The target was a cysteine methyltransferase from an Acidobacteriota bacterium: MDSAIIRNEIYRIVRKIPRGSVLSYGDIGRIVGTGPRQVAAAMRACPAGLPWHRVVGAGGTIRTPGEYAWIQRERLIAEGIRFRGRGFSYDLYRWKTGKYPH

The starting binder was a 125-residue nanobody (VHH): QVQLVESGGGSVQAGGSLRLSCAASGSLSKGWIFGWFRQAPGKEREGVAALPIEDGQAYYANSVKGRFTVSLDNAKNTVYLQMNSLKPEDTALYYCAAFYDDPPTPAAGERNMYWGQGTQVTVSA

The two are predicted to dock like this:
Amino acid sequence: MDSAIIRNEIYRIVRKIPRGSVLSYGDIGRIVGTGPRQVAAAMRACPAGLPWHRVVGAGGTIRTPGEYAWIQRERLIAEGIRFRGRGFSYDLYRWKTGKYPH
Amino acid sequence: QVQLVESGGGSVQAGGSLRLSCAASGSLSKGWIFGWFRQAPGKEREGVAALPIEDGQAYYANSVKGRFTVSLDNAKNTVYLQMNSLKPEDTALYYCAAFYDDPPTPAAGERNMYWGQGTQVTVSA
Repeated sequence: MDSAIIRNEIYRIVRKIPRGSVLSYGDIGRIVGTGPRQVAAAMRACPAGLPWHRVVGAGGTIRTPGEYAWIQRERLIAEGIRFRGRGFSYDLYRWKTGKYPH
Repeated sequence: QVQLVESGGGSVQAGGSLRLSCAASGSLSKGWIFGWFRQAPGKEREGVAALPIEDGQAYYANSVKGRFTVSLDNAKNTVYLQMNSLKPEDTALYYCAAFYDDPPTPAAGERNMYWGQGTQVTVSA
């Protein structure tokens, strides 16, 4: 399968994640037919303007390092996600329409 | 490449105000976020405020909400931090930063991140 095609599908899904909702790297992978590592690699090459902050680690965790972690957390809080310690309840905020057609 | 130069630091009594400036050189586009961070002696660097260049809402640390305001002057390529009602615990070295709004990966943020040299803010009791 062409890696550029999979990458573009990942970006299409990420762009559609609504404010206040999230998807995990693993869930995006299941939608497009790839693994979480490949999703993470695609996110490293992500075009500007994608809501990258809505892509989270398993179970509602922030995986980004350093200052980016603070930015991601504050953006999610501003969108209505309630954190408990360093994470949040993924199932409460998971995009329920993650059955993206393709 | 982006270079950032902070100014406006100094000493002030508690309850006072200071305005920090951060002049950016180079081309800044809609994909950038300006941030202010601070580091007090013996503490880790912490986020203070951030402002996406593109029609974005500013973000503030809980400890400064209602007291600090971040703003951008696009014509001067300068971001400001207005600090009011200053407290001794605001004493720190304040850094301006510019982040390209890139995907969150362990290594990517470091490559798309520019820092100023820092400006000292000291608040006397």

Residues are numbered sequentially along each chain, not by an antibody scheme. All structures and outcomes here were computed rather than measured, and real binding may differ.

The site was mostly helical, taking in target M43 to A45, W52 and a stretch from E67 to A78, with R19, C46 to A48 and T64 in loops. At the start, the binder's CDR3 lay against target M43, R44, W52 and Y68, and its D101 formed a salt bridge with target R75. Y59 in CDR2 rested on target E74, R75 and A78, while binder framework residues F37, R45 and W115 met target E67.

## Step 1: P103Y/N112M

P103Y/N112M presumably left the binder on par with the starting design, which remained the parent sequence. In CDR3, P103 had rested on target M43, R44 and C46. The tyrosine gave up C46, reached W52 and T64, and hydrogen-bonded to target Y25, but binder P104 lost its own backbone bond to Y25. Position 112 only grazed target Y68 with either side chain. Gains and losses may have cancelled.

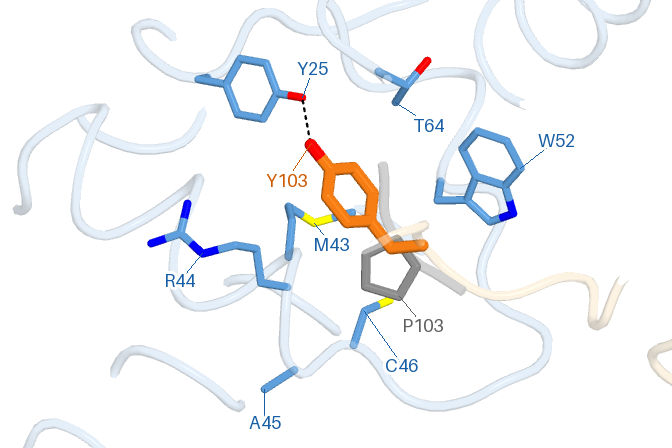
P103Y, with the old side chain in gray, the new one in orange and target residues including Y25, M43, R44 and W52 in blue. Each close-up shows one of several predicted models, with close polar atoms joined by dashes; only those that persist from model to model count as bonds in the text.

## Step 2: Y59D/G109I

Y59D/G109I was a predicted regression from the parent sequence and was dropped. Binder Y59 had lain along target E74, R75 and A78 and hydrogen-bonded to R75, whereas G109 in CDR3 had no consistent partner. The variant could not be placed reliably, so its contacts were unknown. Trading a broad ring for a short acid near target E74 was a plausible cause, though G109I may have contributed.

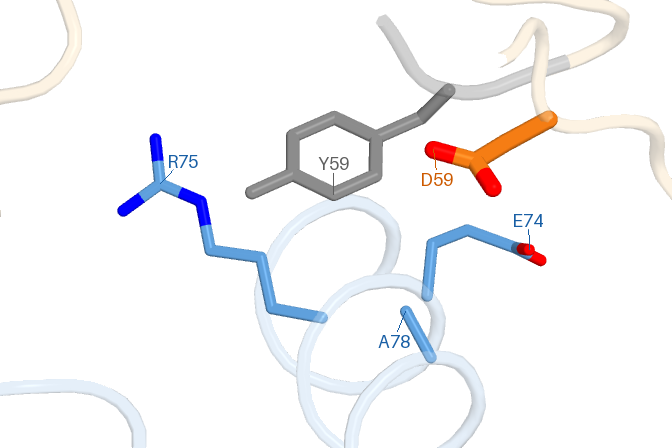
Y59D beside target E74, R75 and A78.

## Step 3: P106R/G109Y

P106R/G109Y left the modelled hold on the target as it was. Binder Y109 made new contact with target G66 and Y68 and hydrogen-bonded to E67, while R106 lost the proline's faint touch on target P65. Nearby, binder P103 came off target R44, and binder P104 exchanged its bond to target Y25 for packing on P65 and Y68. This rearrangement of CDR3 contacts brought no net benefit, and neither replacement was kept.

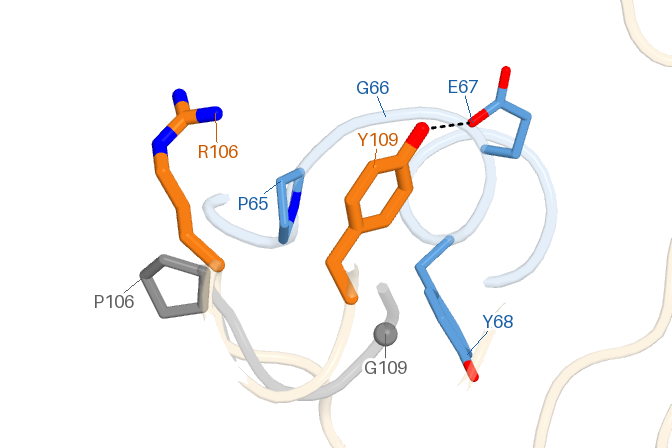
G109Y and P106R with target P65, G66, E67 and Y68.

## Step 4: Y59I

The Y59I variant was predicted to bind more strongly than the parent sequence, and took its place. The isoleucine still met target E74 and R75, but exchanged the A78 contact and the hydrogen bond to R75 for packing against W70 and I71. Binder P104 again left target Y25 and gained P65 and Y68. A branched aliphatic side chain probably suited the hydrophobic part of this helix better than tyrosine did.

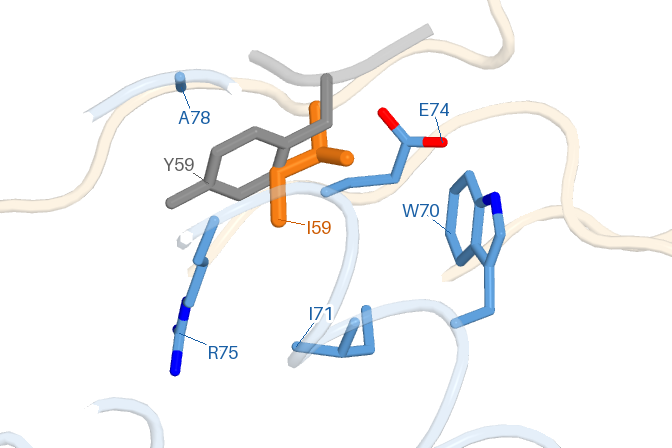
Y59I against target W70, I71, E74, R75 and A78.

## Step 5: I59Q/G109Y

I59Q/G109Y sharply weakened predicted binding, so I59 and G109 stayed. No dependable bound structure emerged. Glutamine put a polar amide where the binder's isoleucine had covered target W70 and I71, while G109 had merely brushed target Y68. Since G109Y had been tolerated in step 3, the loss of hydrophobic packing at position 59 was the likelier explanation.

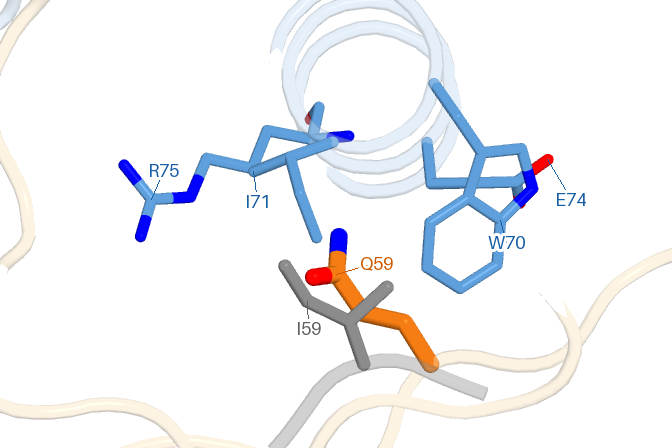
I59Q with target W70, I71, E74 and R75.

## Step 6: G109Y/R111I

In terms of expected binding, G109Y/R111I was level with the parent sequence and was not adopted. Binder Y109 again hydrogen-bonded to target E67, this time lying against P65 and Y68. At CDR3 position 111, isoleucine lost the arginine's marginal contact with target Y68. As in step 3, a well-placed tyrosine enlarged the interface without evidently improving it.

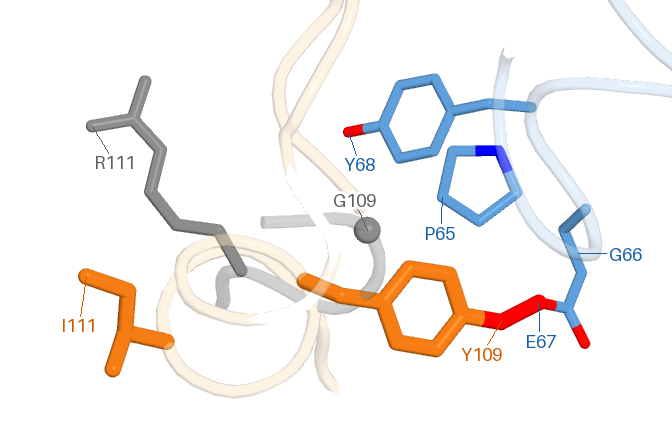
G109Y and R111I near target P65 to Y68, with the old binder laid onto the new pose.

## Step 7: I33L/R111S

I33L/R111S registered no real change in computed binding, and the parent sequence stood. In CDR1, leucine skimmed target R75 just as isoleucine had. Binder S111 made no lasting contact where arginine had grazed target Y68, and binder A50 came away from target W70. Both replaced residues were peripheral in this pose, which probably explained the tolerance.

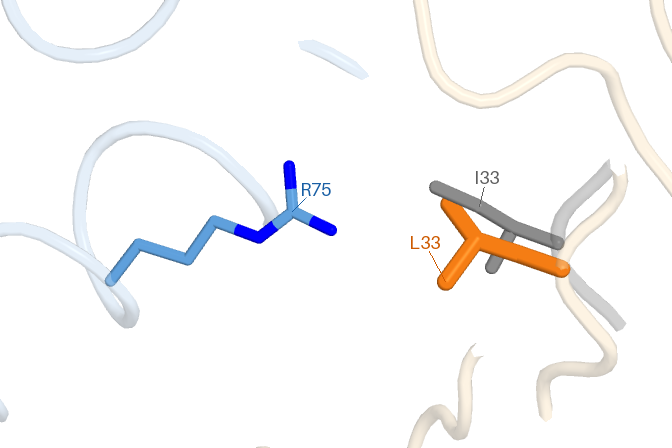
I33L next to target R75.

## Step 8: D101L/P106R

D101L/P106R loosened the binder's predicted hold and was discarded. D101 had hydrogen-bonded to target W52 and paired with the charge of target R75, neither of which a leucine side chain can do. The variant had no trustworthy pose to inspect. P106 had been free of regular contact and P106R had been tolerated earlier, so suspicion fell mainly on the missing carboxylate.

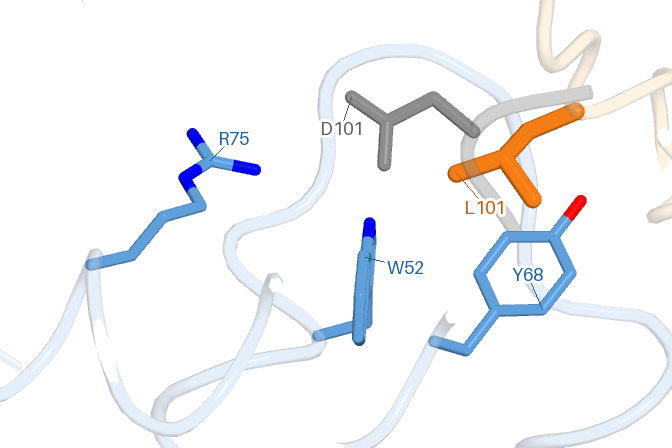
D101L among target W52, Y68 and R75.

## Step 9: P52S

The P52S variant seemed, as modelled, to bind about as strongly as the parent sequence, and was not retained. This CDR2 position only just reached target R75, whether proline or serine. Binder I33 picked up packing on target I71, to no apparent advantage. The rigidity of proline did not appear to be needed here.

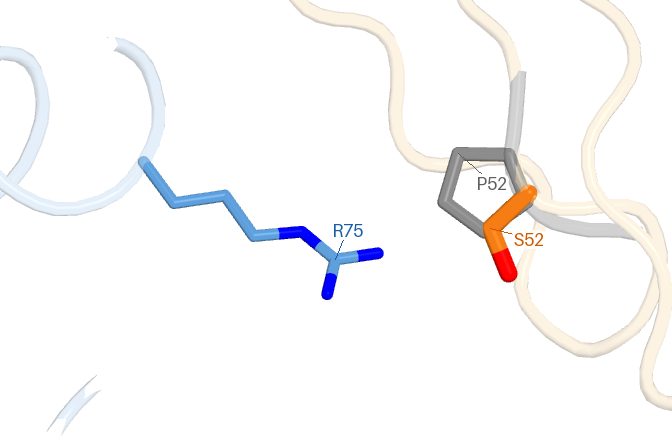
Binder replacement P52S near target R75.

## Step 10: F99V/P104V

F99V/P104V improved predicted binding, and both replacements were carried forward. V99 maintained the phenylalanine's contacts with target Y68 and I71 using less bulk. Position 104 changed partners, leaving target W52, T64, P65 and Y68 for A45. Elsewhere, binder I33 settled on target I71, binder Q57 hydrogen-bonded to target R19, and binder P103 left target C46. Removing a proline may have let CDR3 reseat, but the two replacements were not tested separately.

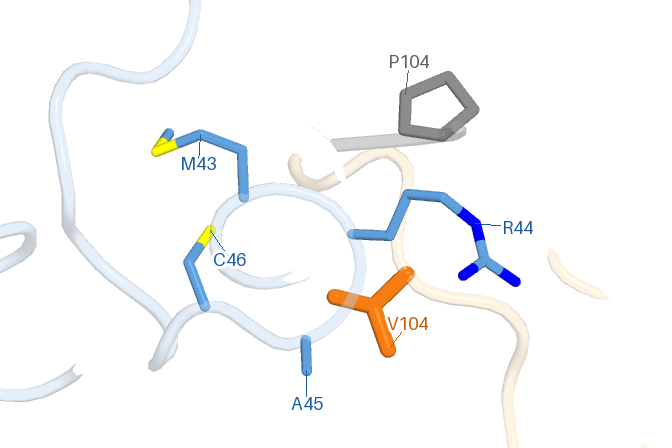
P104V by target M43 to C46, with the old binder superposed on the new pose.

## Step 11: I33A/I59T

I33A/I59T made the binder far inferior to the parent sequence in the prediction, and was rejected. I33 had touched target I71, and I59 had spanned target W70, I71, E74 and R75. Both replacements removed nonpolar surface facing the same helix, and threonine added a hydroxyl. That loss probably undermined the patch, although no reliable pose was available to confirm it.

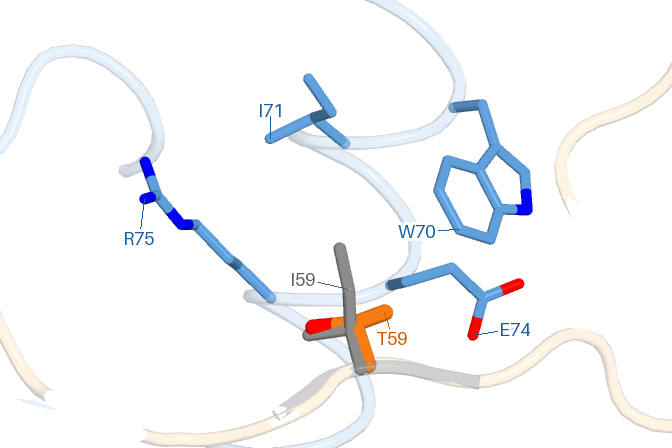
I59T with target W70, I71, E74 and R75, the variant laid onto the earlier design's pose.

## Step 12: Y100F/D102V

Y100F/D102V was a computed improvement and became the parent sequence. Both CDR3 positions kept their backbone hydrogen bonds to target Y68. V102 extended the aspartate's contact with target C46 to A48 and W52, while binder V99 slipped off target I71. Removing a charge from these largely nonpolar surroundings may have helped, as may shedding the hydroxyl at position 100.

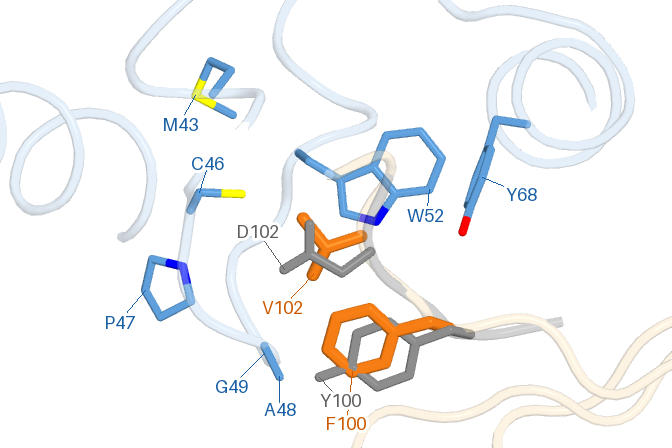
D102V and Y100F with target residues including C46, A48, W52 and Y68.

## Step 13: F100D/P103R

F100D/P103R left the expected hold much looser and was not kept. The binder shifted on the target. P103 had nestled against target W52, T64 and Y68, but arginine scarcely reached even target R44, a like charge. D100 preserved the backbone bond to target Y68, while binder V102 and M113 lost their bond and packing there, respectively. Charges in place of nonpolar side chains probably unseated the loop, and either could have been responsible.

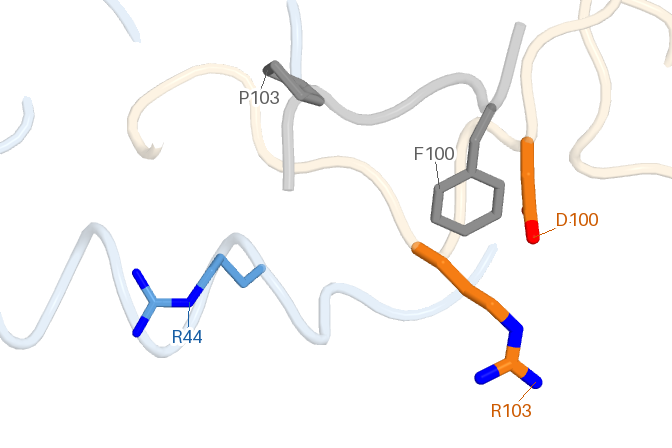
P103R and F100D with target R44, the old binder overlaid on the new pose.

## Step 14: I33W/V104G

The I33W/V104G variant was predicted to bind far less strongly than the parent sequence, and was set aside. The bulky W33 lay on target R75 instead of I71, and binder Q57 lost its bond to target R19. Glycine surrendered the valine's packing on target R44 and A45, leaving only a light touch on R44. Crowding in CDR1, a more flexible CDR3 or both may have outweighed new contacts from binder V99 and N112.

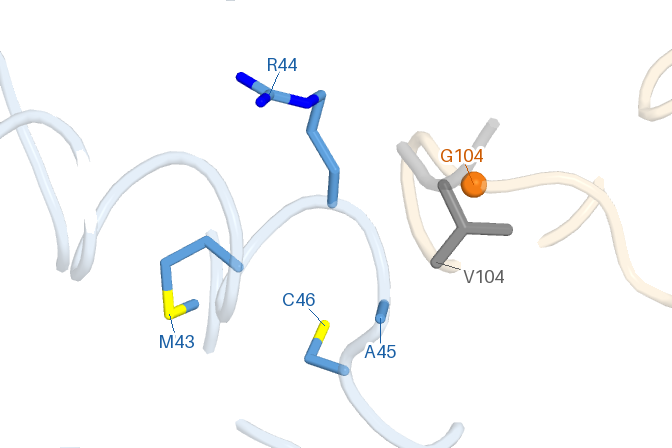
V104G beside target M43, R44, A45 and C46.

## Step 15: A50G/V102A

A50G/V102A strengthened modelled binding, and both replacements entered the parent sequence. In CDR2, G50 largely withdrew from target W70. A102 retained the backbone bond to target Y68 but gave up the valine's packing on C46, A48 and W52. Since packing was only lost, the contacts did not explain the gain.

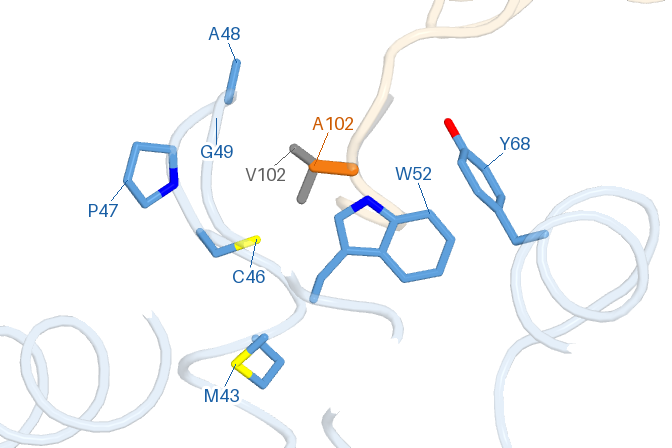
V102A with target residues including C46, A48, W52 and Y68.

## Step 16: G50V

G50V was predicted to be on par with the parent sequence, so glycine stayed. Valine restored packing against target W70 without benefit. This indifference to size at binder position 50 suggested that V102A had driven the previous gain, although that replacement was never tried alone.

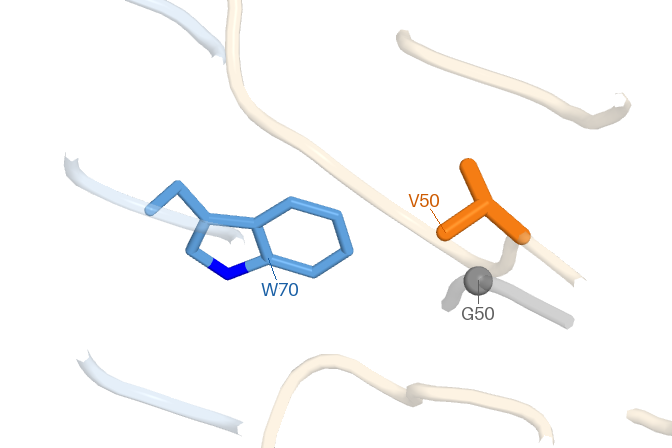
G50V against target W70.

## The final design and what the target favored

The best design came from step 15 and was predicted to bind far better than the start. It carried A50G/Y59I/F99V/Y100F/D102A/P104V: QVQLVESGGGSVQAGGSLRLSCAASGSLSKGWIFGWFRQAPGKEREGVAGLPIEDGQAIYANSVKGRFTVSLDNAKNTVYLQMNSLKPEDTALYYCAAVFDAPVTPAAGERNMYWGQGTQVTVSA

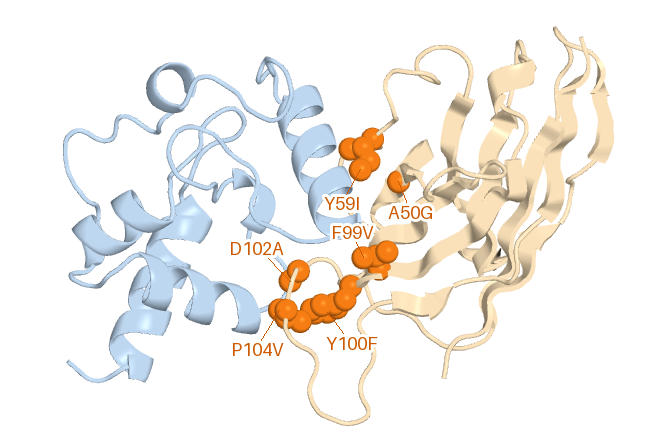
The whole final complex, with the target in pale blue, the binder in pale orange and side chains that differ from the start as orange spheres.

The predictions favored aliphatic packing on the target helix around W70 and I71, supplied by binder I59 and supported by I33 and V99. The evidence was cleanest at position 59, where isoleucine alone outperformed tyrosine, and every variant carrying aspartate, glutamine or threonine fared worse, though each had a second replacement. Leucine was tolerated at position 33, whereas alanine and tryptophan appeared only in much poorer pairs. In the confidently modelled final interface, binder F37, M113 and W115 also gathered around target E67, and binder Q57 bonded to target R19, but these positions were never varied.

In CDR3, the predictions favored an acid, D101, engaging target W52 and R75 from within an otherwise nonpolar run. Binder F100 and the small A102 held target Y68 through backbone hydrogen bonds, P103 sat against target W52, T64 and Y68, and V104 covered target R44 to C46, beside a backbone bond from binder T105 to target R44.

On the evidence of paired replacements, the changes to avoid were removing the binder's acid at 101, adding charges at 100 and 103, and stripping the side chain from 104. Extra contact from tyrosine at 109 or valine at 50 earned nothing, so the predictions rewarded suitable chemistry at the central positions more than a larger interface.